The target was YjbR, a protein from Actinomycetes, or possibly one domain of it. The binding site lay mostly across helices, where glutamates bordered a nonpolar surface of alanines, valines and leucine.

Target sequence: MPSFADVAALALELPGTEEGVRYGHRTWQVGGKVYAWERPFSKADIKRFGSTAPPSGPVLAVSVADLGEKEAVLAAGDDAFFTIPHFDGYAAVLVELDRVGTDALREALEEAWACVAPAEAVAAHLRTHRASGGGGASA

Starting minibinder, 87 residues: DDDDDDDDEDEAQMLLFQLRFRRIFRYLRRIEDLDKAEKIMKRLVASAMKLVKKSRPPLRRLKLKFVRRQVREFRQALRRRRRRRRR

The binder met the site mainly through its first two helices. Each step mutated the best design so far, called the template, and was compared with it. All structures and effects on binding were computed, not measured, and may be mistaken.

Leu16→Trp with Leu28→Arg was expected to hurt. In the binder's first helix, Leu16 had rested against target Val122, while Leu28 grazed target Ala72. The variant could not be placed reliably, so crowding by tryptophan remained only a possible cause.

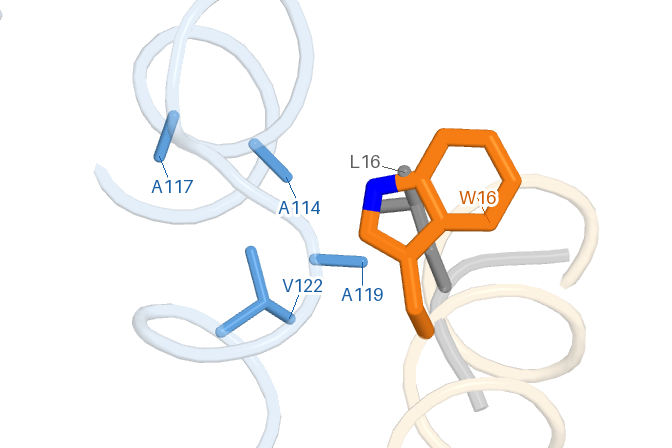
Leu16→Trp near target Ala114, Ala119 and Val122, with the old side chain gray, the new one orange and target residues blue. Throughout, dashed lines are the polar contacts of just the one model drawn; only those that persist from model to model count as bonds in the text.

Leu15→Ile with Leu16→Tyr was predicted to be neutral and was not kept. Binder position 15 moved from target Ala123 to Leu126 and Arg130, and position 16 from target Val122 to Ala114, apparently an even exchange of packing.

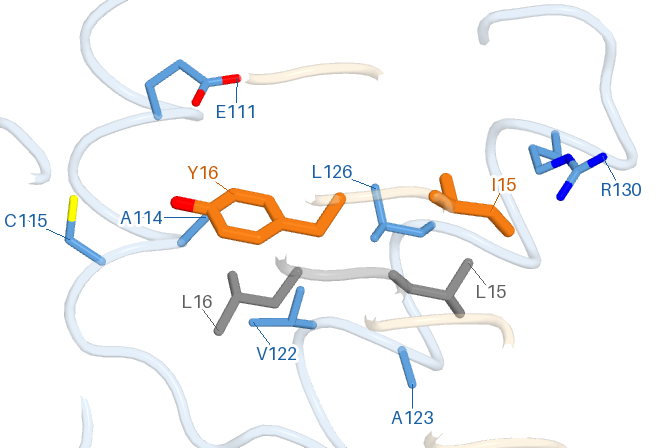
Leu15→Ile and Leu16→Tyr with target Ala114, Val122, Ala123, Leu126 and Arg130.

Arg23→Gln and Arg43→Gln gave a poorer predicted binder. Arg23 had formed salt bridges with target Glu110 and Glu111, and Arg43, in the second helix, with target Glu71. No dependable pose emerged, plausibly because neutral glutamines cannot replace those charge pairs.

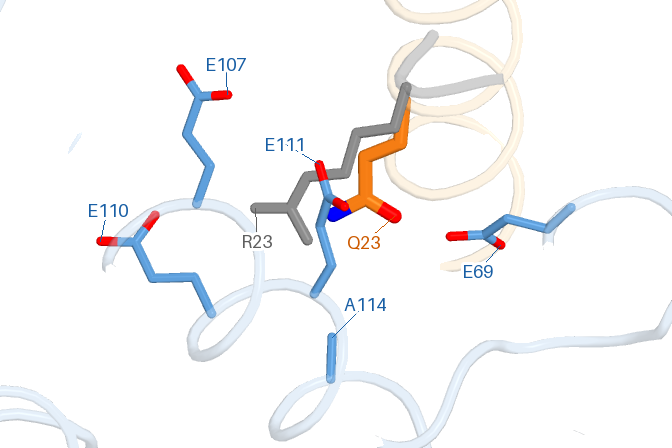
Arg23→Gln beside target Glu107, Glu110 and Glu111.

Leu15→Glu with Tyr27→Lys was expected to help, and both entered the template. Glu15 kept the contact with target Ala123 and added a salt bridge to target Arg127. Lys27 gave up tyrosine's packing against target Ala72 and Ala76, stayed on Val73, and replaced a hydrogen bond to target Glu111 with a salt bridge. Both new charges suited their surroundings, though their contributions could not be separated.

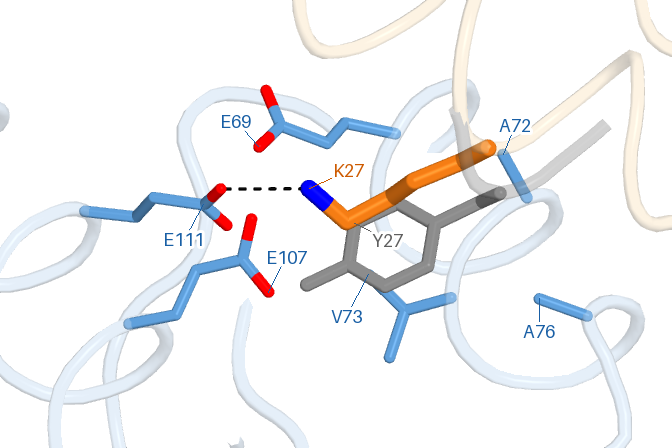
Tyr27→Lys with target Ala72, Val73, Ala76 and Glu111.

The step combining Leu19→Lys and Arg43→Lys was predicted to be strongly deleterious. Leu19 had lain against target Leu126, and Arg43 had paired with target Glu71. The new arrangement was uncertain, but a charge may have suited the leucine contact poorly, or the shorter Lys43 may have weakened the bridge.

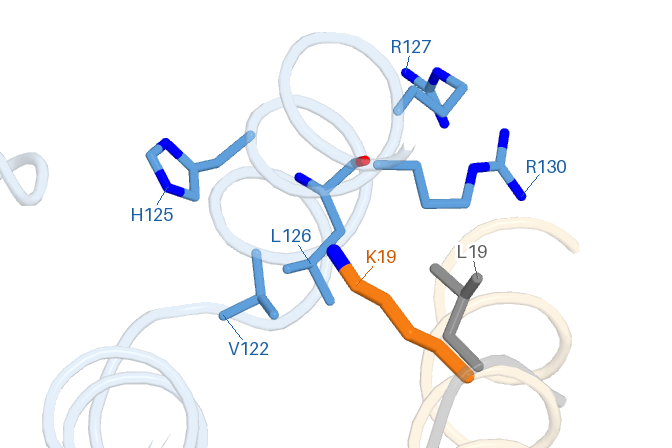
Leu19→Lys, laid onto the earlier design's pose, near target Val122, His125 and Leu126.

Leu28→Phe with Leu44→Ala made a far poorer predicted binder. Leu28 had only brushed target Ala72, whereas Leu44, in the second helix, had covered target Gly68 and Glu69. Losing that cover or adding a bulky ring could have been responsible, but there was no trustworthy pose to inspect.

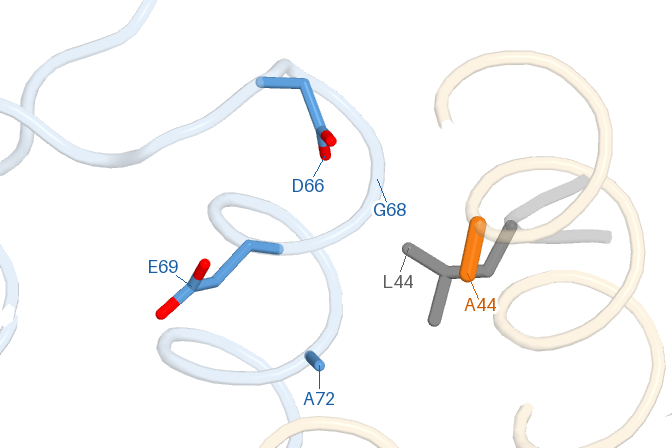
Leu44→Ala beside target Asp66, Gly68 and Glu69.

Gln13→Met and Arg26→Tyr were expected to hurt badly. In the template, these first-helix residues made only glancing contact with target Ala119 and Gly134, respectively. The variant had no reliable placement, and the old contacts did not explain so large a loss.

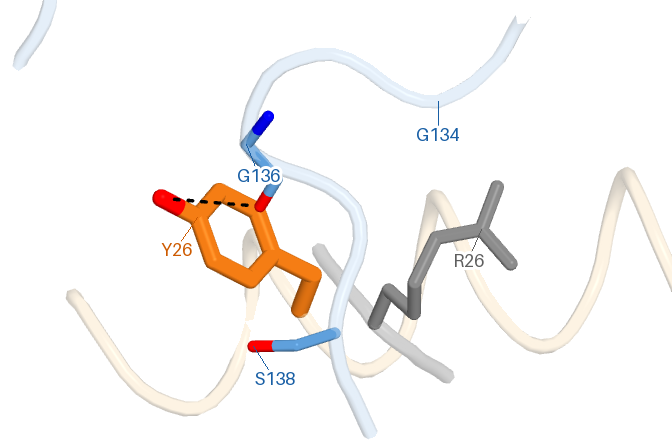
Arg26→Tyr near target Gly134, Gly136 and Ser138.

Leu16→Ala with Ile24→Ala yielded a better predicted binder, which became the template. Ala16 retained target Val122 while releasing Ala119, and Ala24 still met target Glu69. Elsewhere, binder Lys27 gained packing against target Ala72, Arg43 against target Glu71, and binder Ser47 formed a hydrogen bond to target Asp66. Smaller side chains, which also favor helices, may have let the binder settle more snugly.

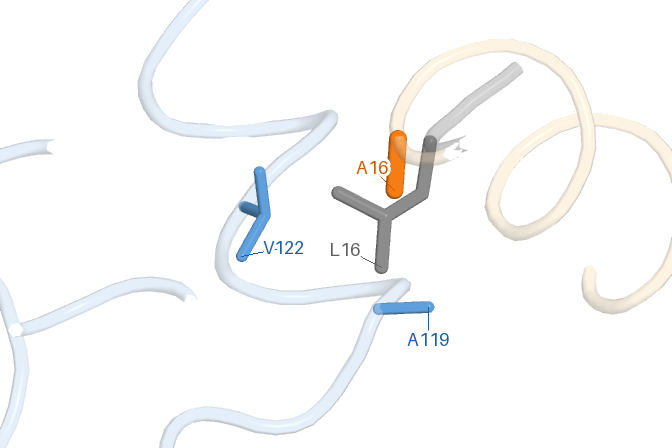
Leu16→Ala with target Ala119 and Val122.

Leu44→Asn with Lys50→Glu was predicted to be highly deleterious. Position 44 shifted from target Glu69 to Gly68, and position 50 had no lasting contact in either form. Despite new salt bridges elsewhere, binder Arg20 lost its packing and bridge with target Glu69, suggesting that this pairing mattered.

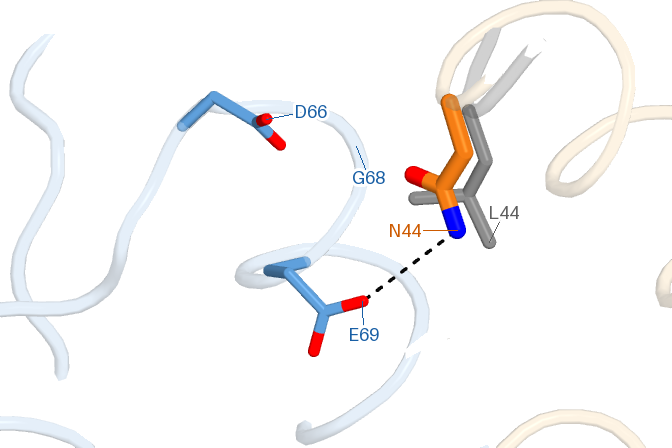
Leu44→Asn near target Asp66, Gly68 and Glu69.

Arg20→His and Arg30→Val produced a much poorer predicted binder. Arg20 had bridged target Asp66 and Glu69 from the first helix, while Arg30 leaned on target Ala76. The variant's pose was unresolved, but histidine, shorter and mostly uncharged, seemed unlikely to serve both carboxylates.

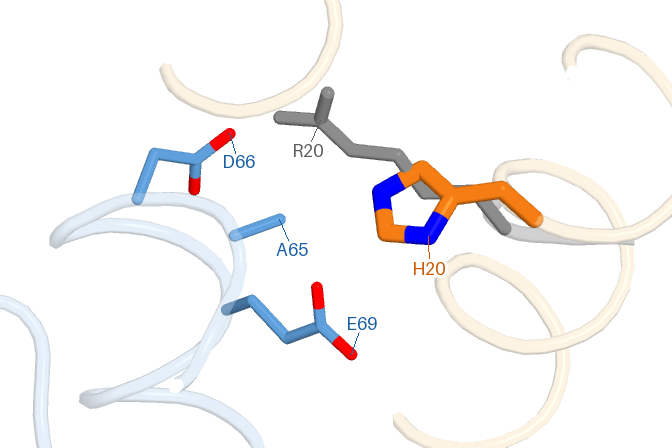
Arg20→His with target Ala65, Asp66 and Glu69.

Arg20→Glu with Lys27→Arg was expected to hurt severely. Glu20 put a negative charge where arginine had paired with target Asp66 and Glu69, making repulsion a likely cause. Arg27 preserved the charge that had engaged target Glu111, but without a credible pose its fit against target Ala72 and Val73 was unknown.

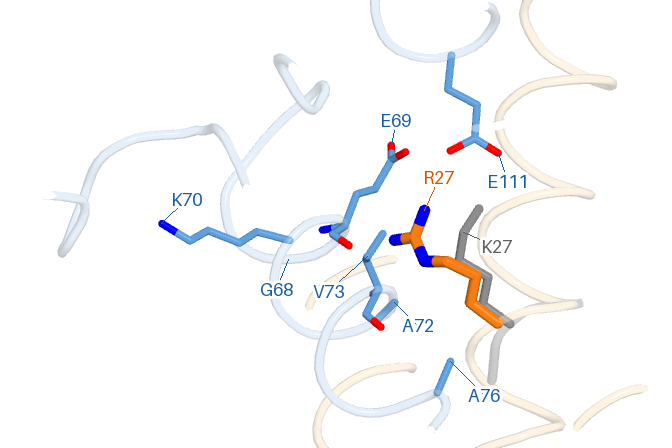
Lys27→Arg, laid onto the earlier design's pose, near target Ala72, Val73 and Glu111.

The step pairing Leu19→Tyr with Arg26→Lys was predicted to be beneficial, and both mutations were carried forward. Tyr19 kept the contact with target Leu126, extended across target Glu110, Glu111 and Ala114, and hydrogen-bonded to Glu110, which lost its bridge to binder Arg23. Position 26 only skimmed target Glu107 before and after. A ring with a polar tip suited this boundary between nonpolar and acidic surface, so tyrosine was the likelier contributor, although it was never tested alone.

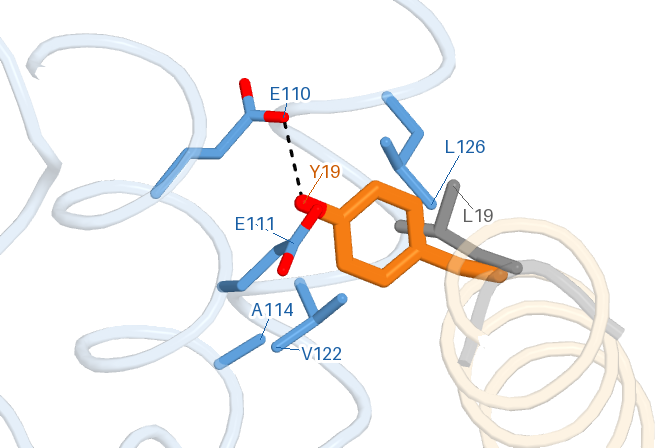
Leu19→Tyr among target Glu110, Glu111, Ala114 and Leu126.

With Ile40→Leu and Leu44→Asn, the design was a poorer predicted binder. In the second helix, Leu40 held target Glu71 but lost Ala72, and Asn44 scarcely reached target Gly68 and Glu69. Binder Ser47 also lost its hydrogen bond to target Asp66, consistent with a loosening of this helix's hold.

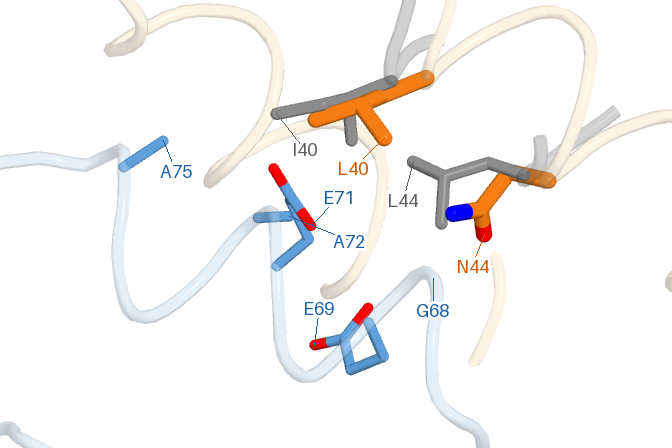
Ile40→Leu and Leu44→Asn with target Gly68, Glu69, Glu71 and Ala72.

Ala24→Leu with Ile40→Leu was predicted to be markedly deleterious. Leu40 again lost target Ala72. Leu24 still touched target Glu69, but binder Arg20 lost packing against target Ala65 and Glu69, as did binder Tyr19 against target Glu111. Renewed bulk at position 24 may have displaced these neighbors.

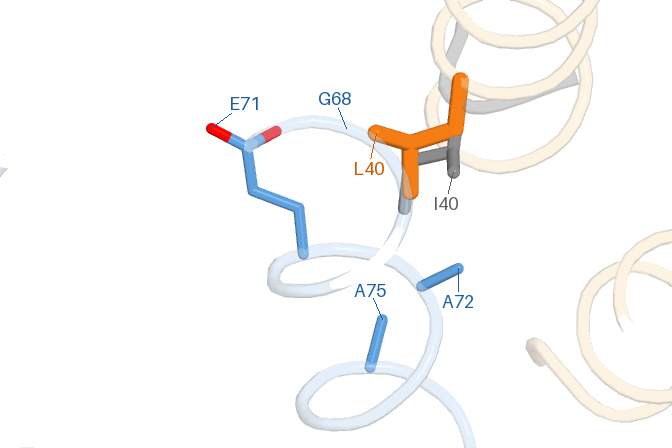
Ile40→Leu beside target Glu71, Ala72 and Ala75.

Glu32→Lys and Arg75→Lys were expected to make little difference, and the template stood. Neither position, one in a binder loop and the other in its third helix, engaged the target consistently before or after.

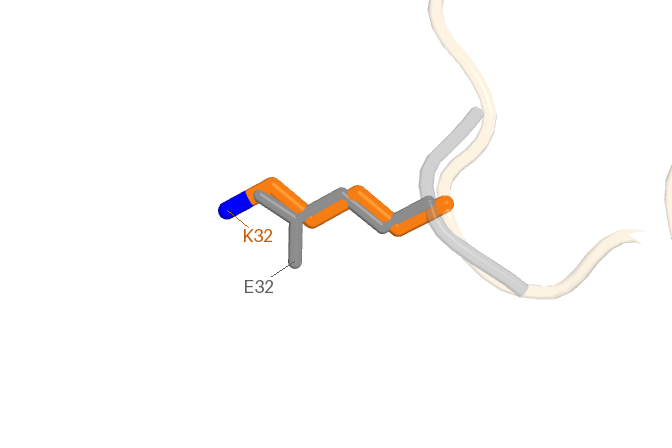
Glu32→Lys, with no target residue close enough to draw.

Arg20→Lys with Arg23→Ser was predicted to be deleterious. Lys20 lost the bridges to target Asp66 and Glu69 and merely grazed target Ala114, suggesting that charge alone could not replace arginine's reach and forked tip. Ser23 still touched target Glu111 but lacked arginine's bridges to it and to target Glu107. A new bridge from binder Lys26 to Glu107 did not compensate.

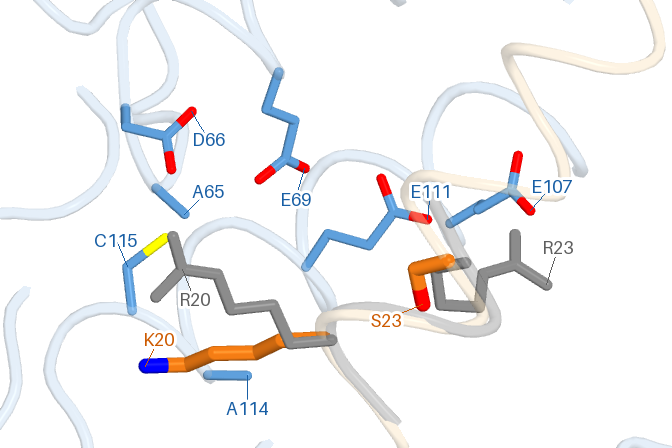
Arg20→Lys and Arg23→Ser with target Asp66, Glu69, Glu107, Glu111 and Ala114.

Ala12→Glu and Leu44→Glu were expected to hurt greatly. Ala12 had sat against target Ala119 and Glu120, and Leu44 against target Glu69. Glu12 now lay near Glu120, and Glu44 near target Asp66 and Glu69. Repulsion probably outweighed a new hydrogen bond to the Glu69 backbone, and binder Arg20 lost its bridge to that residue.

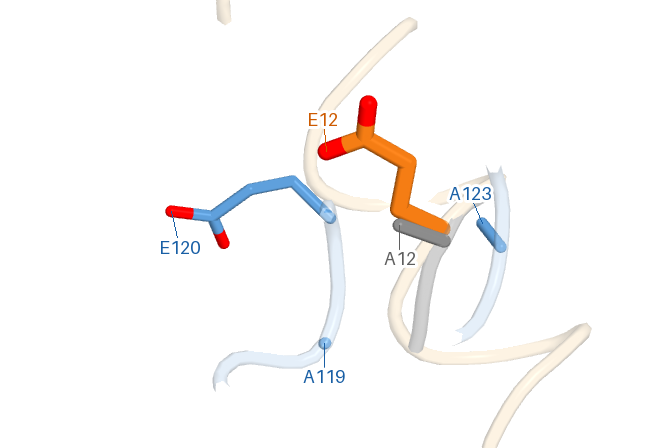
Ala12→Glu near target Ala119, Glu120 and Ala123.

Asp7→Ala with Leu62→Val was predicted to be neutral and was set aside. Neither position, in the first and third helices, made persistent target contact. A close approach between binder Glu9 and target Glu120 disappeared without evident benefit.

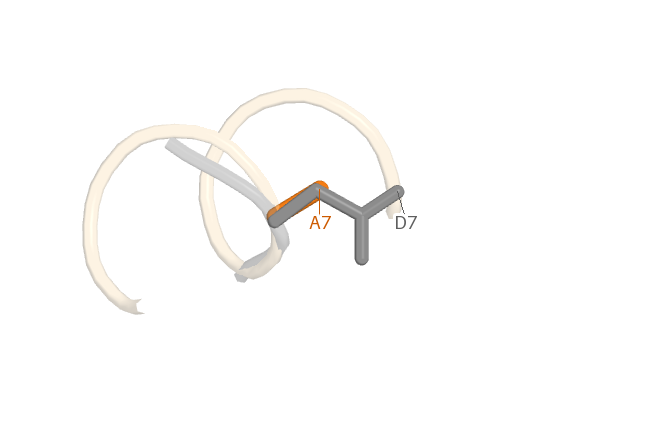
Asp7→Ala, with no target residue near enough to show.

Ile31→Leu with Lys36→Arg gave a far poorer predicted binder. Both positions, in the loop and second helix, stayed against target Ala75. Target Ala72 exchanged binder Lys27 for Leu28, and binder Arg30 left target Ala76. These modest shifts did not readily explain the size of the loss.

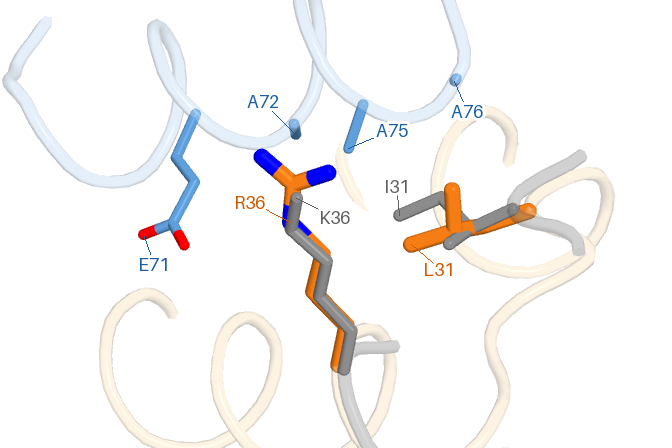
Ile31→Leu and Lys36→Arg with target Ala72, Ala75 and Ala76.

The best design carried Leu15→Glu, Leu16→Ala, Leu19→Tyr, Ile24→Ala, Arg26→Lys and Tyr27→Lys. It was a far better predicted binder than the start, with a confidently modelled interface.

Final sequence: DDDDDDDDEDEAQMEAFQYRFRRAFKKLRRIEDLDKAEKIMKRLVASAMKLVKKSRPPLRRLKLKFVRRQVREFRQALRRRRRRRRR

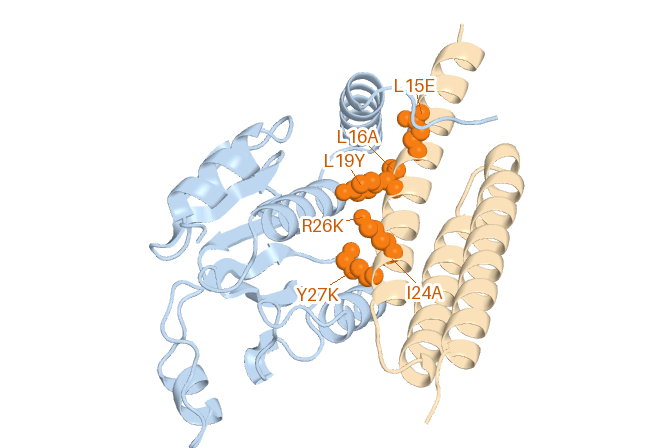
The final complex, with the target pale blue, the binder pale orange and side chains that differ from the start as orange spheres.

The predictions favored a first helix that matched the target's charges: Arg20 for target Asp66 and Glu69, Arg23 for target Glu107 and Glu111, Lys27 for target Glu111, and Glu15 for target Arg127. Alongside these, they favored tyrosine at binder position 19, spanning target Leu126 and Glu110, and alanine at 12, 16 and 24, although tyrosine at 16 had been tolerated in an earlier template. The second helix fared best with nonpolar Ile40 and Leu44 over target Glu69, Glu71 and Ala72, and with Arg43 bridging to Glu71.

The predictions disfavored acidic residues at binder positions 12, 20 and 44, replacement of Arg20, Arg23 or Arg43, and small or polar residues at 44. Even conservative changes at 31, 36 and 40 accompanied losses. Because every step changed two residues, each preference for a single position remained an inference.